Tuning a helical minibinder against a SnoaL-like protein from Helotiales

The most distinctive residue of this site was a phenylalanine on a helix near the target's C-terminus, an oily ring among lysines, alanines and glutamates. A threonine-rich helix and nearby loops completed the surface. The target was a SnoaL-like domain-containing protein from Helotiales, possibly just one domain of it.

Target sequence: MAASKNNHTLETLWKHMSTLSPTTPLGTLTEITTFFAPTGSFYLHGMTQGPSTSHASLITTLQTLQTYWKIVERKLVTHVEGEDGTIVNAMSNKLLILGKEVNGFAECEVVRFDEDARIKEYLLYCDAAAVKEAFAQKAVEEEE

Starting binder, 63 residues: RRRRRRRRRRRALERLKRRLLREFKEEQEANGQLSPAQFAQFKQFVEDIIQDIIDEIDDELED

Structure prediction before any mutation:
């Protein structure tokens, strides 16, 4: 089955996300925003208080994310594309959180697109406990 | 003794928060990217996640 335009957008987004670091140039972050509709939302459910809903707020959210989060390996467990073009990916990812490895991190993204295959809504669901645990472990290392 | 270890963890989390805020500011200033809005969002994120962990510790202490 041929890959859809929507899936191409999402996979291209992830290629860019995999390059994020605390020193990511603003131009790279700006390029990421071009994968989103102008009011496209990006919401890390369970991690943030609410979604970003503009390109400017998305850049700010990415700048925050890149200071603590790095993806080392993205592994798709289940991929579904609905008749309306919605993509759901269940993933088991390897992350670095403050430099601490988090393996087998279960996440699910639900992504809706506009007619130009730009992201209209990006929702990420995860249990933040592993992220919080990495923060707590980092704090313990510094007690010494 | 369990409560003392949890209180130590709370203080360690507060120190981590302060370090992360300092490091973020220094890194973004070095990159010429720092703005008050960016710092405020990062600060809110770190405070929220650290506070969630602290709240979980406090709930355990009430047992």
């Amino acid at each position: 089955m041929a890959a859809s335009k929507n899936n191409h957008t999402l996979e291209t987004l992830w290629k860019h996300m995999s390059t994020l670091s605390p020193t990511t140039p603003l131009g790279t972050l700006t390029e990421i925003t071009t994968f989103f509709a102008p009011t496209g939302s990006f919401y890390l459910h369970g991690m943030t208080q609410g979604p970003s809903t503009s390109h400017a707020s998305l850049i700010t959210t990415l700048q925050t994310l890149q200071t603590y989060w790095k993806i080392v390996e993205r592994k798709l467990v289940t991929h579904v594309e609905g008749e309306d073009g919605t993509i759901v990916n269940a993933m088991s990812n390897k992350l670095l959180i403050l430099g601490k490895e988090v393996n087998g991190f279960a996440e699910c993204e639900v992504v809706r697109f506009d007619e130009d295959a730009r992201i209209k809504e990006y929702l990420l669901y995860c249990d933040a406990a592993a992220v919080k645990e990495a923060f707590a472990q980092k704090a313990v290392e510094e007690e010494e | 003794r369990r409560r003392r270890r949890r209180r130590r963890r709370r203080r360690a989390l507060e120190r981590l928060k302060r370090r992360l805020l300092r490091e973020f500011k220094e890194e973004q200033e070095a990159n010429g990217q720092l703005s008050p809005a960016q710092f405020a969002q990062f600060k809110q994120f770190v405070e929220d996640i650290i506070q969630d962990i602290i709240d979980e510790i406090d709930d355990e202490l009430e047992d």

Every structure and outcome here was computed, and nothing was measured at the bench. The binder met the target with two helices, and each trial applied one or more swaps to the best sequence so far, which I call the working design.

Trial 1 was R8M, and my guess from the prediction is that it left binding about unchanged. On the binder's first helix, arginine and methionine alike only grazed target Glu143, so there was probably little to lose. The swap was not kept.

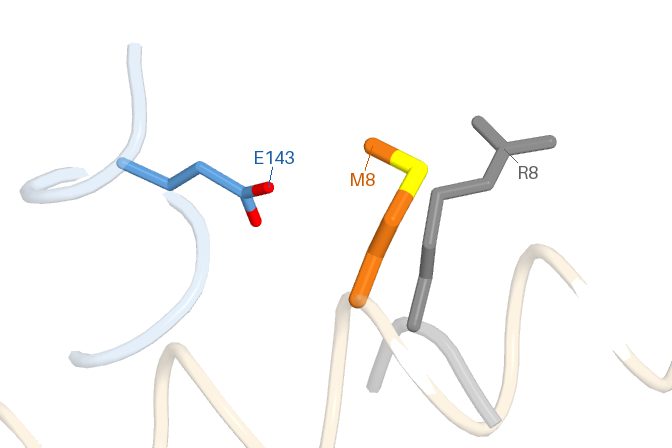
Binder swap R8M beside target Glu143, with the old side chain gray, the new one orange and the target blue. Throughout, dashed lines are the polar contacts of just the one model drawn; the text counts only contacts that most of the models share.

With F24Y/Q41L/I49R in trial 2, the binder's predicted hold loosened. Binder Phe24, on the first helix, had rested against target Gln63 and Thr67. On the second helix, Gln41 had hydrogen-bonded to target Thr61, and Ile49 had lain against target Lys132 and Phe135. The variant could not be placed reliably. An arginine beside a lysine was a plausible culprit, but any of the swaps could have contributed.

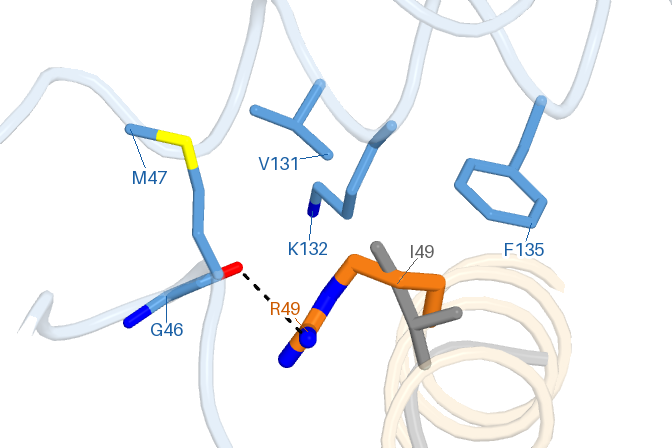
Binder swap I49R with target Met47, Val131, Lys132 and Phe135.

In trial 3, the computed affinity with D48M roughly equalled that of the working design. On the second helix, binder Asp48 had hydrogen-bonded to target Gln49, whereas methionine leaned on target Met47, and binder Gln44 settled against Gln49 instead. Exchanging a polar contact for a greasy one looked like an even trade, and the aspartate stayed.

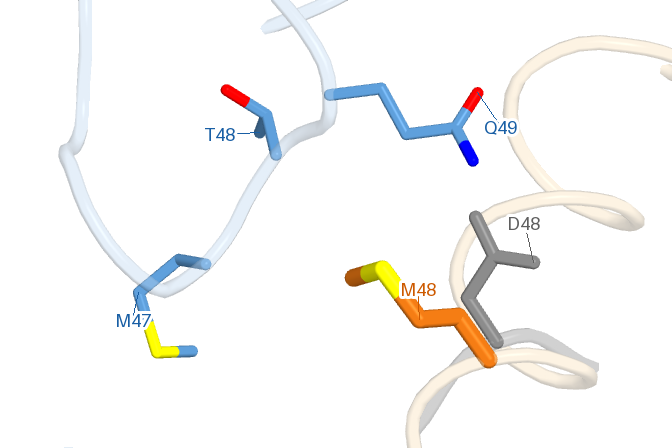
Binder swap D48M with target Met47, Thr48 and Gln49.

Trial 4 was I50K, which I read as leaving predicted binding much the same. Binder Ile50, on the second helix, had only brushed target Phe135, and lysine found no lasting partner. The position seemed peripheral enough to tolerate a charge.

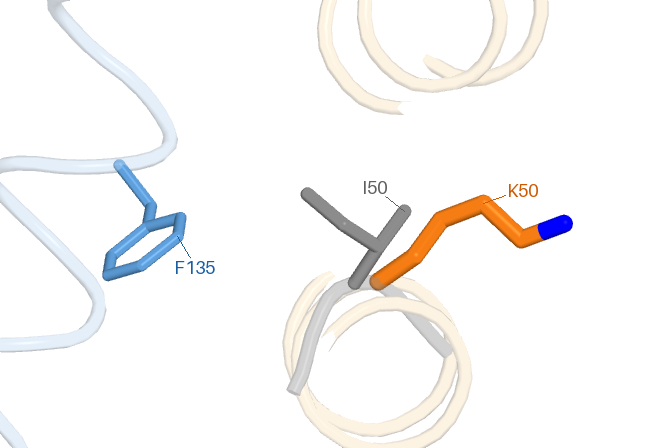
Binder swap I50K with target Phe135.

With F24A/D52K in trial 5, the modelled hold slackened, and no trustworthy arrangement emerged. Alanine removed the binder ring that had met target Gln63 and Thr67. On the second helix, lysine reversed the charge of binder Asp52, formerly salt-bridged to target Lys132. Either loss could have explained the result.

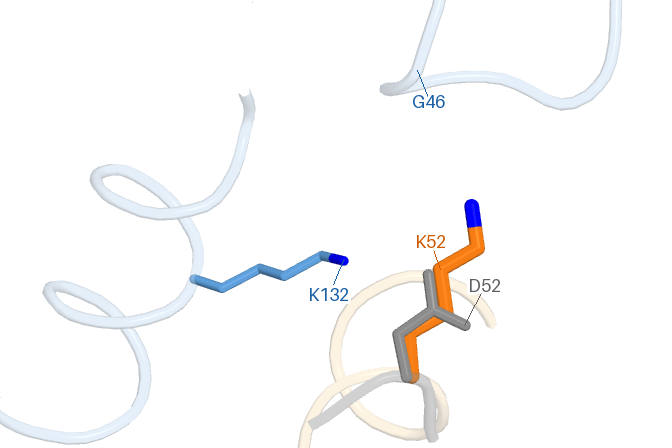
Binder swap D52K with target Gly46 and Lys132.

In trial 6, the affinity expected from R19Y about matched that of the working design. Binder Arg19, on the first helix, had formed a salt bridge with target Glu142 while sitting near the like charge of target Lys138. Losing attraction and repulsion together may have cancelled out, but the variant's placement was too uncertain to say.

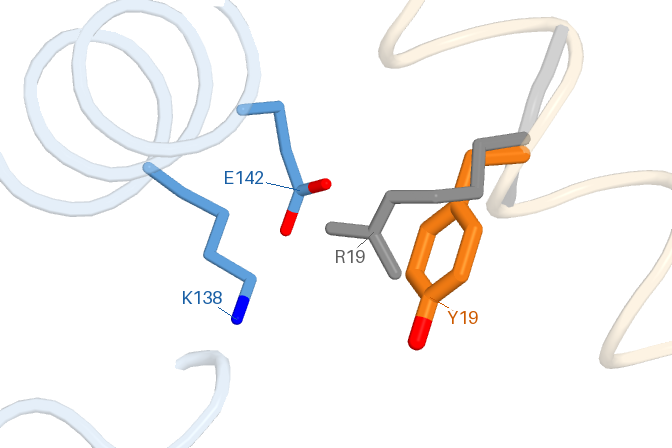
Binder swap R19Y with target Lys138 and Glu142.

Trial 7 was F42V/D48N/D52E, all on the second helix, and my guess from the model is that binding hardly changed. Binder Phe42 had covered target Thr64 and Thr67, while valine reached only Thr64. Asn48 lost the hydrogen bond to target Gln49, and Glu52 scarcely reached target Lys132. Gains elsewhere, including a salt bridge from binder Arg9 to target Glu133, may have compensated.

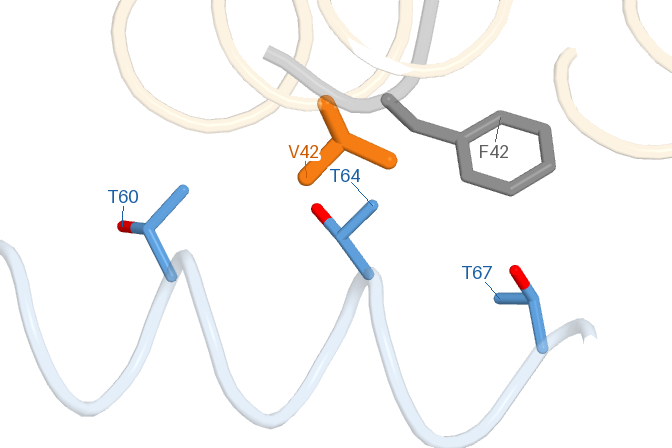
Binder swap F42V with target Thr60, Thr64 and Thr67.

With F24D/I50A in trial 8, the predicted grip weakened, and the complex had no dependable geometry. Since binder position 50 had tolerated lysine, I suspected the replacement of Phe24 by a small, charged group facing target Gln63 and Thr67, although that swap was not isolated. The starting sequence remained the working design.

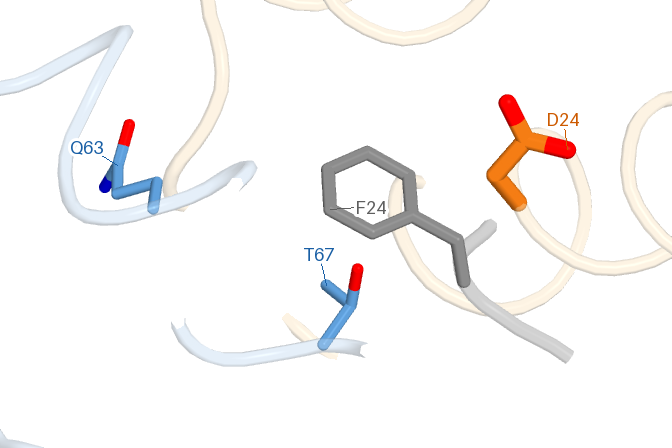
Binder swap F24D with target Gln63 and Thr67.

In trial 9, the computed affinity conferred by Q38L exceeded that of the working design. Early in the second helix, binder Gln38 had touched target Thr60 and hydrogen-bonded to target Gln63. Leucine nestled against Gln63 instead, while binder Phe42 and Phe45 lost some packing. An exposed hydrogen bond competes with water, so a helix-friendly nonpolar residue may have been worth more here. Q38L was carried forward.

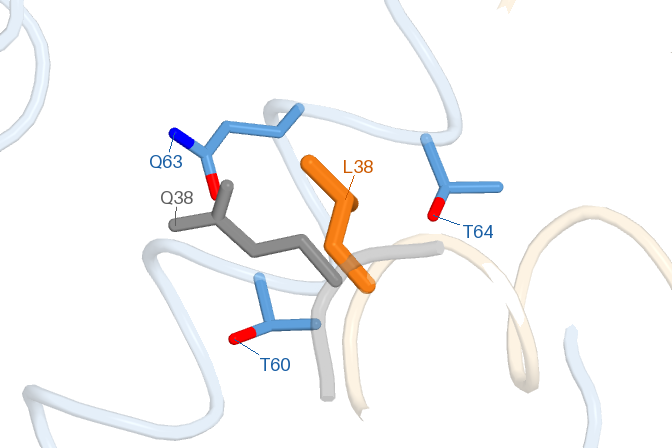
Binder swap Q38L with target Thr60, Gln63 and Thr64.

With N31Q/D52E in trial 10, the modelled hold tightened. At the end of the first helix, binder Gln31 skimmed target Thr23, Thr24 and Pro25, where asparagine had skimmed only Thr23. Binder Glu52 kept the salt bridge to target Lys132, though not the packing, and binder Phe42 and Phe45 regained target Thr67 and Thr64, respectively. Neither swap could be credited alone, and both were kept.

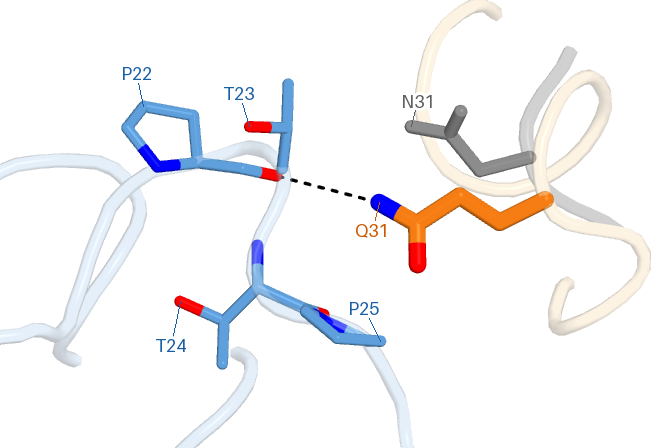
Binder swap N31Q with target Pro22, Thr23, Thr24 and Pro25.

In trial 11, the predicted affinity with A12L/E52K trailed that of the working design. On the first helix, binder Leu12 added target Val140 to alanine's contacts with Ala139 and Glu143. Binder Lys52, however, lost the salt bridge and put a positive charge near target Lys132, which seemed the likelier cause. The pair was dropped.

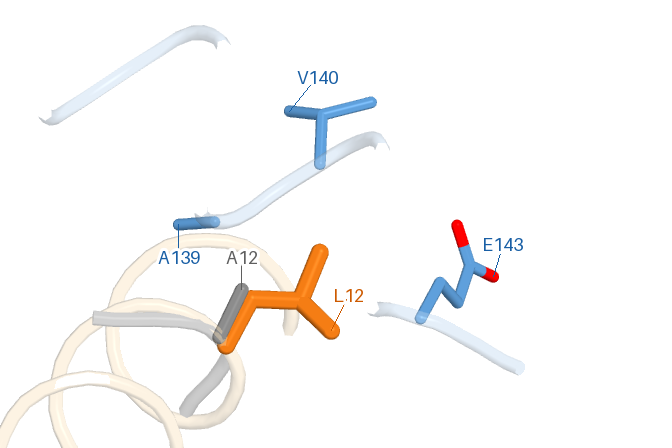
Binder swap A12L with target Ala139, Val140 and Glu143.

Trial 12 was R15Q/L20I/Q31N, all on the first helix, and I took the prediction to mean much weaker binding. Binder Leu20 had sat by target Phe135, while Arg15 and Gln31 had made only glancing contacts. Isoleucine branches close to the backbone and might have fitted poorly by that ring, but without a credible structure the cause stayed open. None was kept.

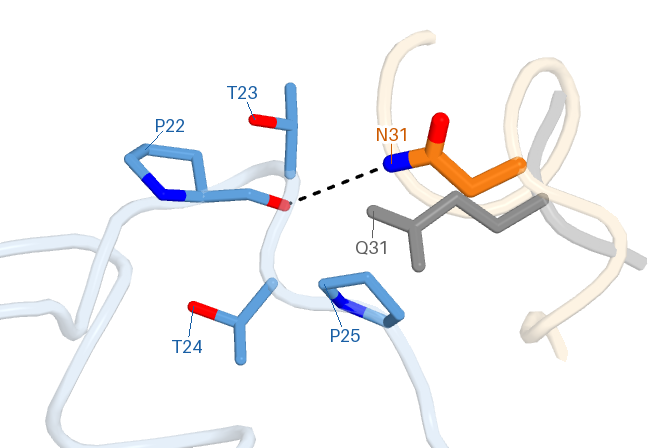
Binder swap Q31N with target Pro22, Thr23, Thr24 and Pro25.

With Q41R in trial 13, the computed hold was essentially unchanged. Binder Gln41 by then touched the target only lightly, whereas arginine hydrogen-bonded to target Thr60, Thr61 and the Ser57 backbone. Binder Phe45 slipped off target Thr64, which, along with the cost of ordering a long side chain, may have offset those bonds. Glutamine stayed.

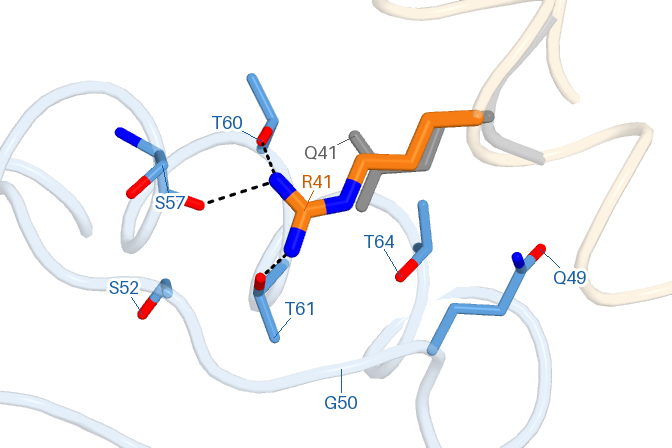
Binder swap Q41R with target Ser57, Thr60, Thr61 and Thr64.

In trial 14, the affinity expected from Q41N surpassed that of the working design. The shorter amide sat against target Thr60, where glutamine had merely brushed Thr60, Thr61 and Thr64. A compact polar residue apparently suited these threonines, and Asn41 joined the working design.

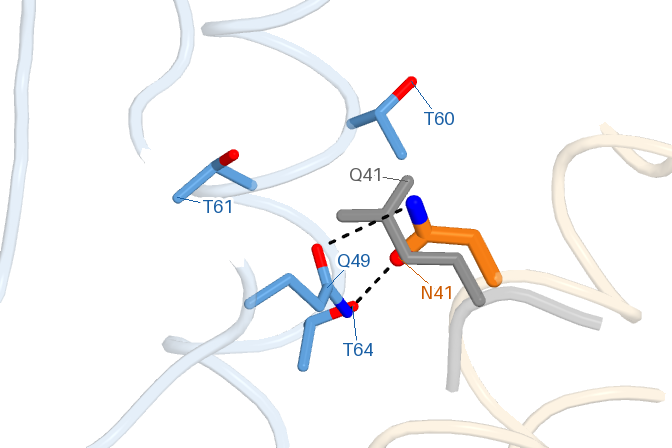
Binder swap Q41N with target Gln49, Thr60, Thr61 and Thr64.

Trial 15 was A12Q/E27R/Q28K, along the first helix, and my guess from the model is that it strengthened binding. Binder Gln12 kept alanine's contact with target Ala139, reached Val140 and hydrogen-bonded to Glu143. Binder position 27 shifted from target Thr23 to Pro22, and Lys28 turned faint contacts into packing against target Gln63 and a hydrogen bond to Gln66. Binder Arg8 also gained a salt bridge to target Glu143. The longer side chains plausibly helped by reaching the rim of the site, and all were kept, with their separate shares unknown.

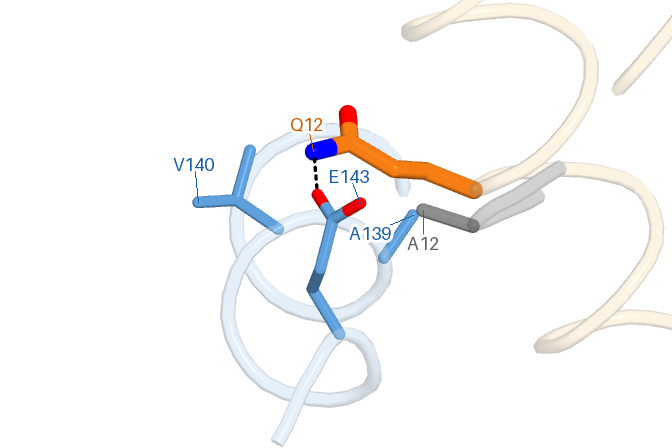
Binder swap A12Q with target Ala139, Val140 and Glu143.

With R15K/F42H in trial 16, the predicted hold loosened. Binder Lys15 hardly reached target Glu142, on which arginine had rested. Binder His42 traded phenylalanine's packing on target Thr64 and Thr67 for hydrogen bonds to Thr64 and Tyr68 and contact with that tyrosine. Meanwhile binder Asn41 lost hydrogen bonds it had by then formed with target Gln49 and Thr64. The new bonds may simply have displaced old ones, and neither swap was kept.

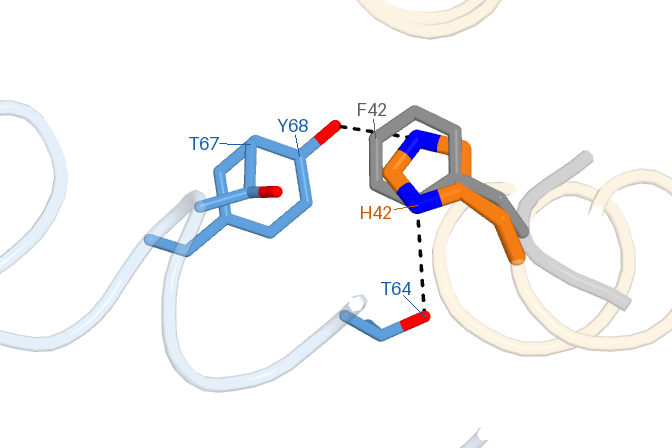
Binder swap F42H with target Thr64, Thr67 and Tyr68.

In trial 17, the computed affinity with I49D fell far below that of the working design. Binder Ile49 had pressed against target Lys132 and Phe135, but aspartate made no stable contact, and binder Leu20 lost Phe135 too. This patch apparently wanted nonpolar surface despite the nearby lysine, whose long stem is itself greasy. Isoleucine stayed.

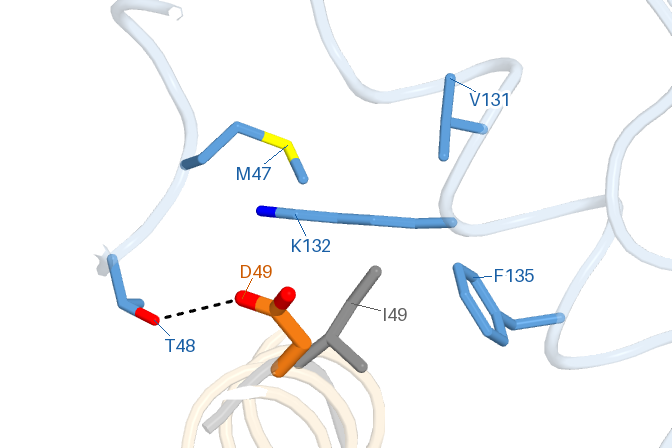
Binder swap I49D with target Met47, Thr48, Lys132 and Phe135.

Trial 18 was F45V/L61A, both on the second helix, and I read the prediction as stronger binding. Binder Phe45 had spread over target Met47, Gln49, Thr64, Tyr68 and Phe135. Valine retained Gln49 and Thr64, and its backbone hydrogen-bonded to target Thr48, which binder Gln44 and Ile49 also engaged. Less bulk may have let that loop approach, although Ile49 left target Lys132. Binder position 61 made no lasting contact either way, but an indirect effect remained possible. Both swaps were kept.

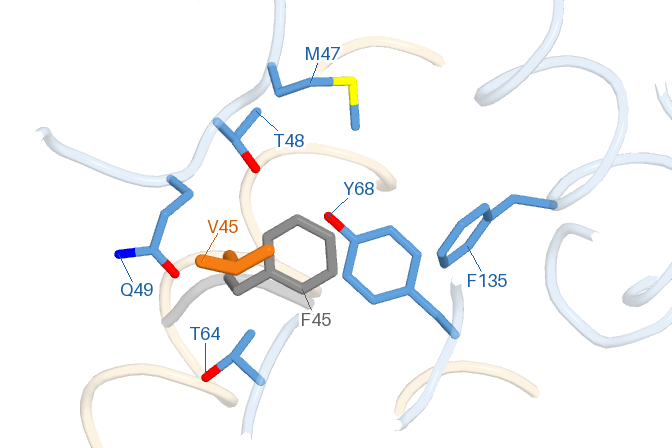
Binder swap F45V with target Met47, Thr48, Gln49, Thr64, Tyr68 and Phe135.

The best design overall therefore carried A12Q/E27R/Q28K/N31Q/Q38L/Q41N/F45V/D52E/L61A, and its predicted binding was far better than at the start, with a confidently modelled interface.

Final sequence: RRRRRRRRRRRQLERLKRRLLREFKERKEAQGQLSPALFANFKQVVEDIIQEIIDEIDDEAED

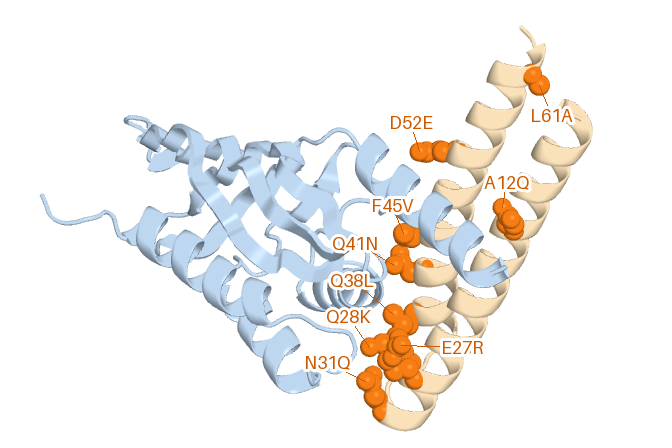
The whole final complex, with the target pale blue, the binder pale orange and side chains that differ from the start as orange spheres.

For this target, the predictions favored a nonpolar cluster of binder Leu16, Leu20 and Ile49 around target Phe135, with the most direct evidence at position 49. Complementary charges flanked it: binder Glu52 and Glu56 met target Lys132, and binder Arg15 and Arg19 met target Glu143 and Glu142. Along the threonine-rich helix and neighboring loop, the favored binder had rings at 24 and 42, leucine at 38, a short amide at 41 and a compact nonpolar residue at 45. Long polar side chains at 12, 27, 28 and 31 lined the rim, although these, like Val45, were tested only in combination.

The predictions argued most strongly against a charge at binder position 49. Every variant that replaced Phe24 or put lysine at 52 also fared worse, though always alongside other swaps. Extra hydrogen bonds alone were a poor guide, since arginine at 41 made new ones without predicted benefit, while the smaller asparagine was favored.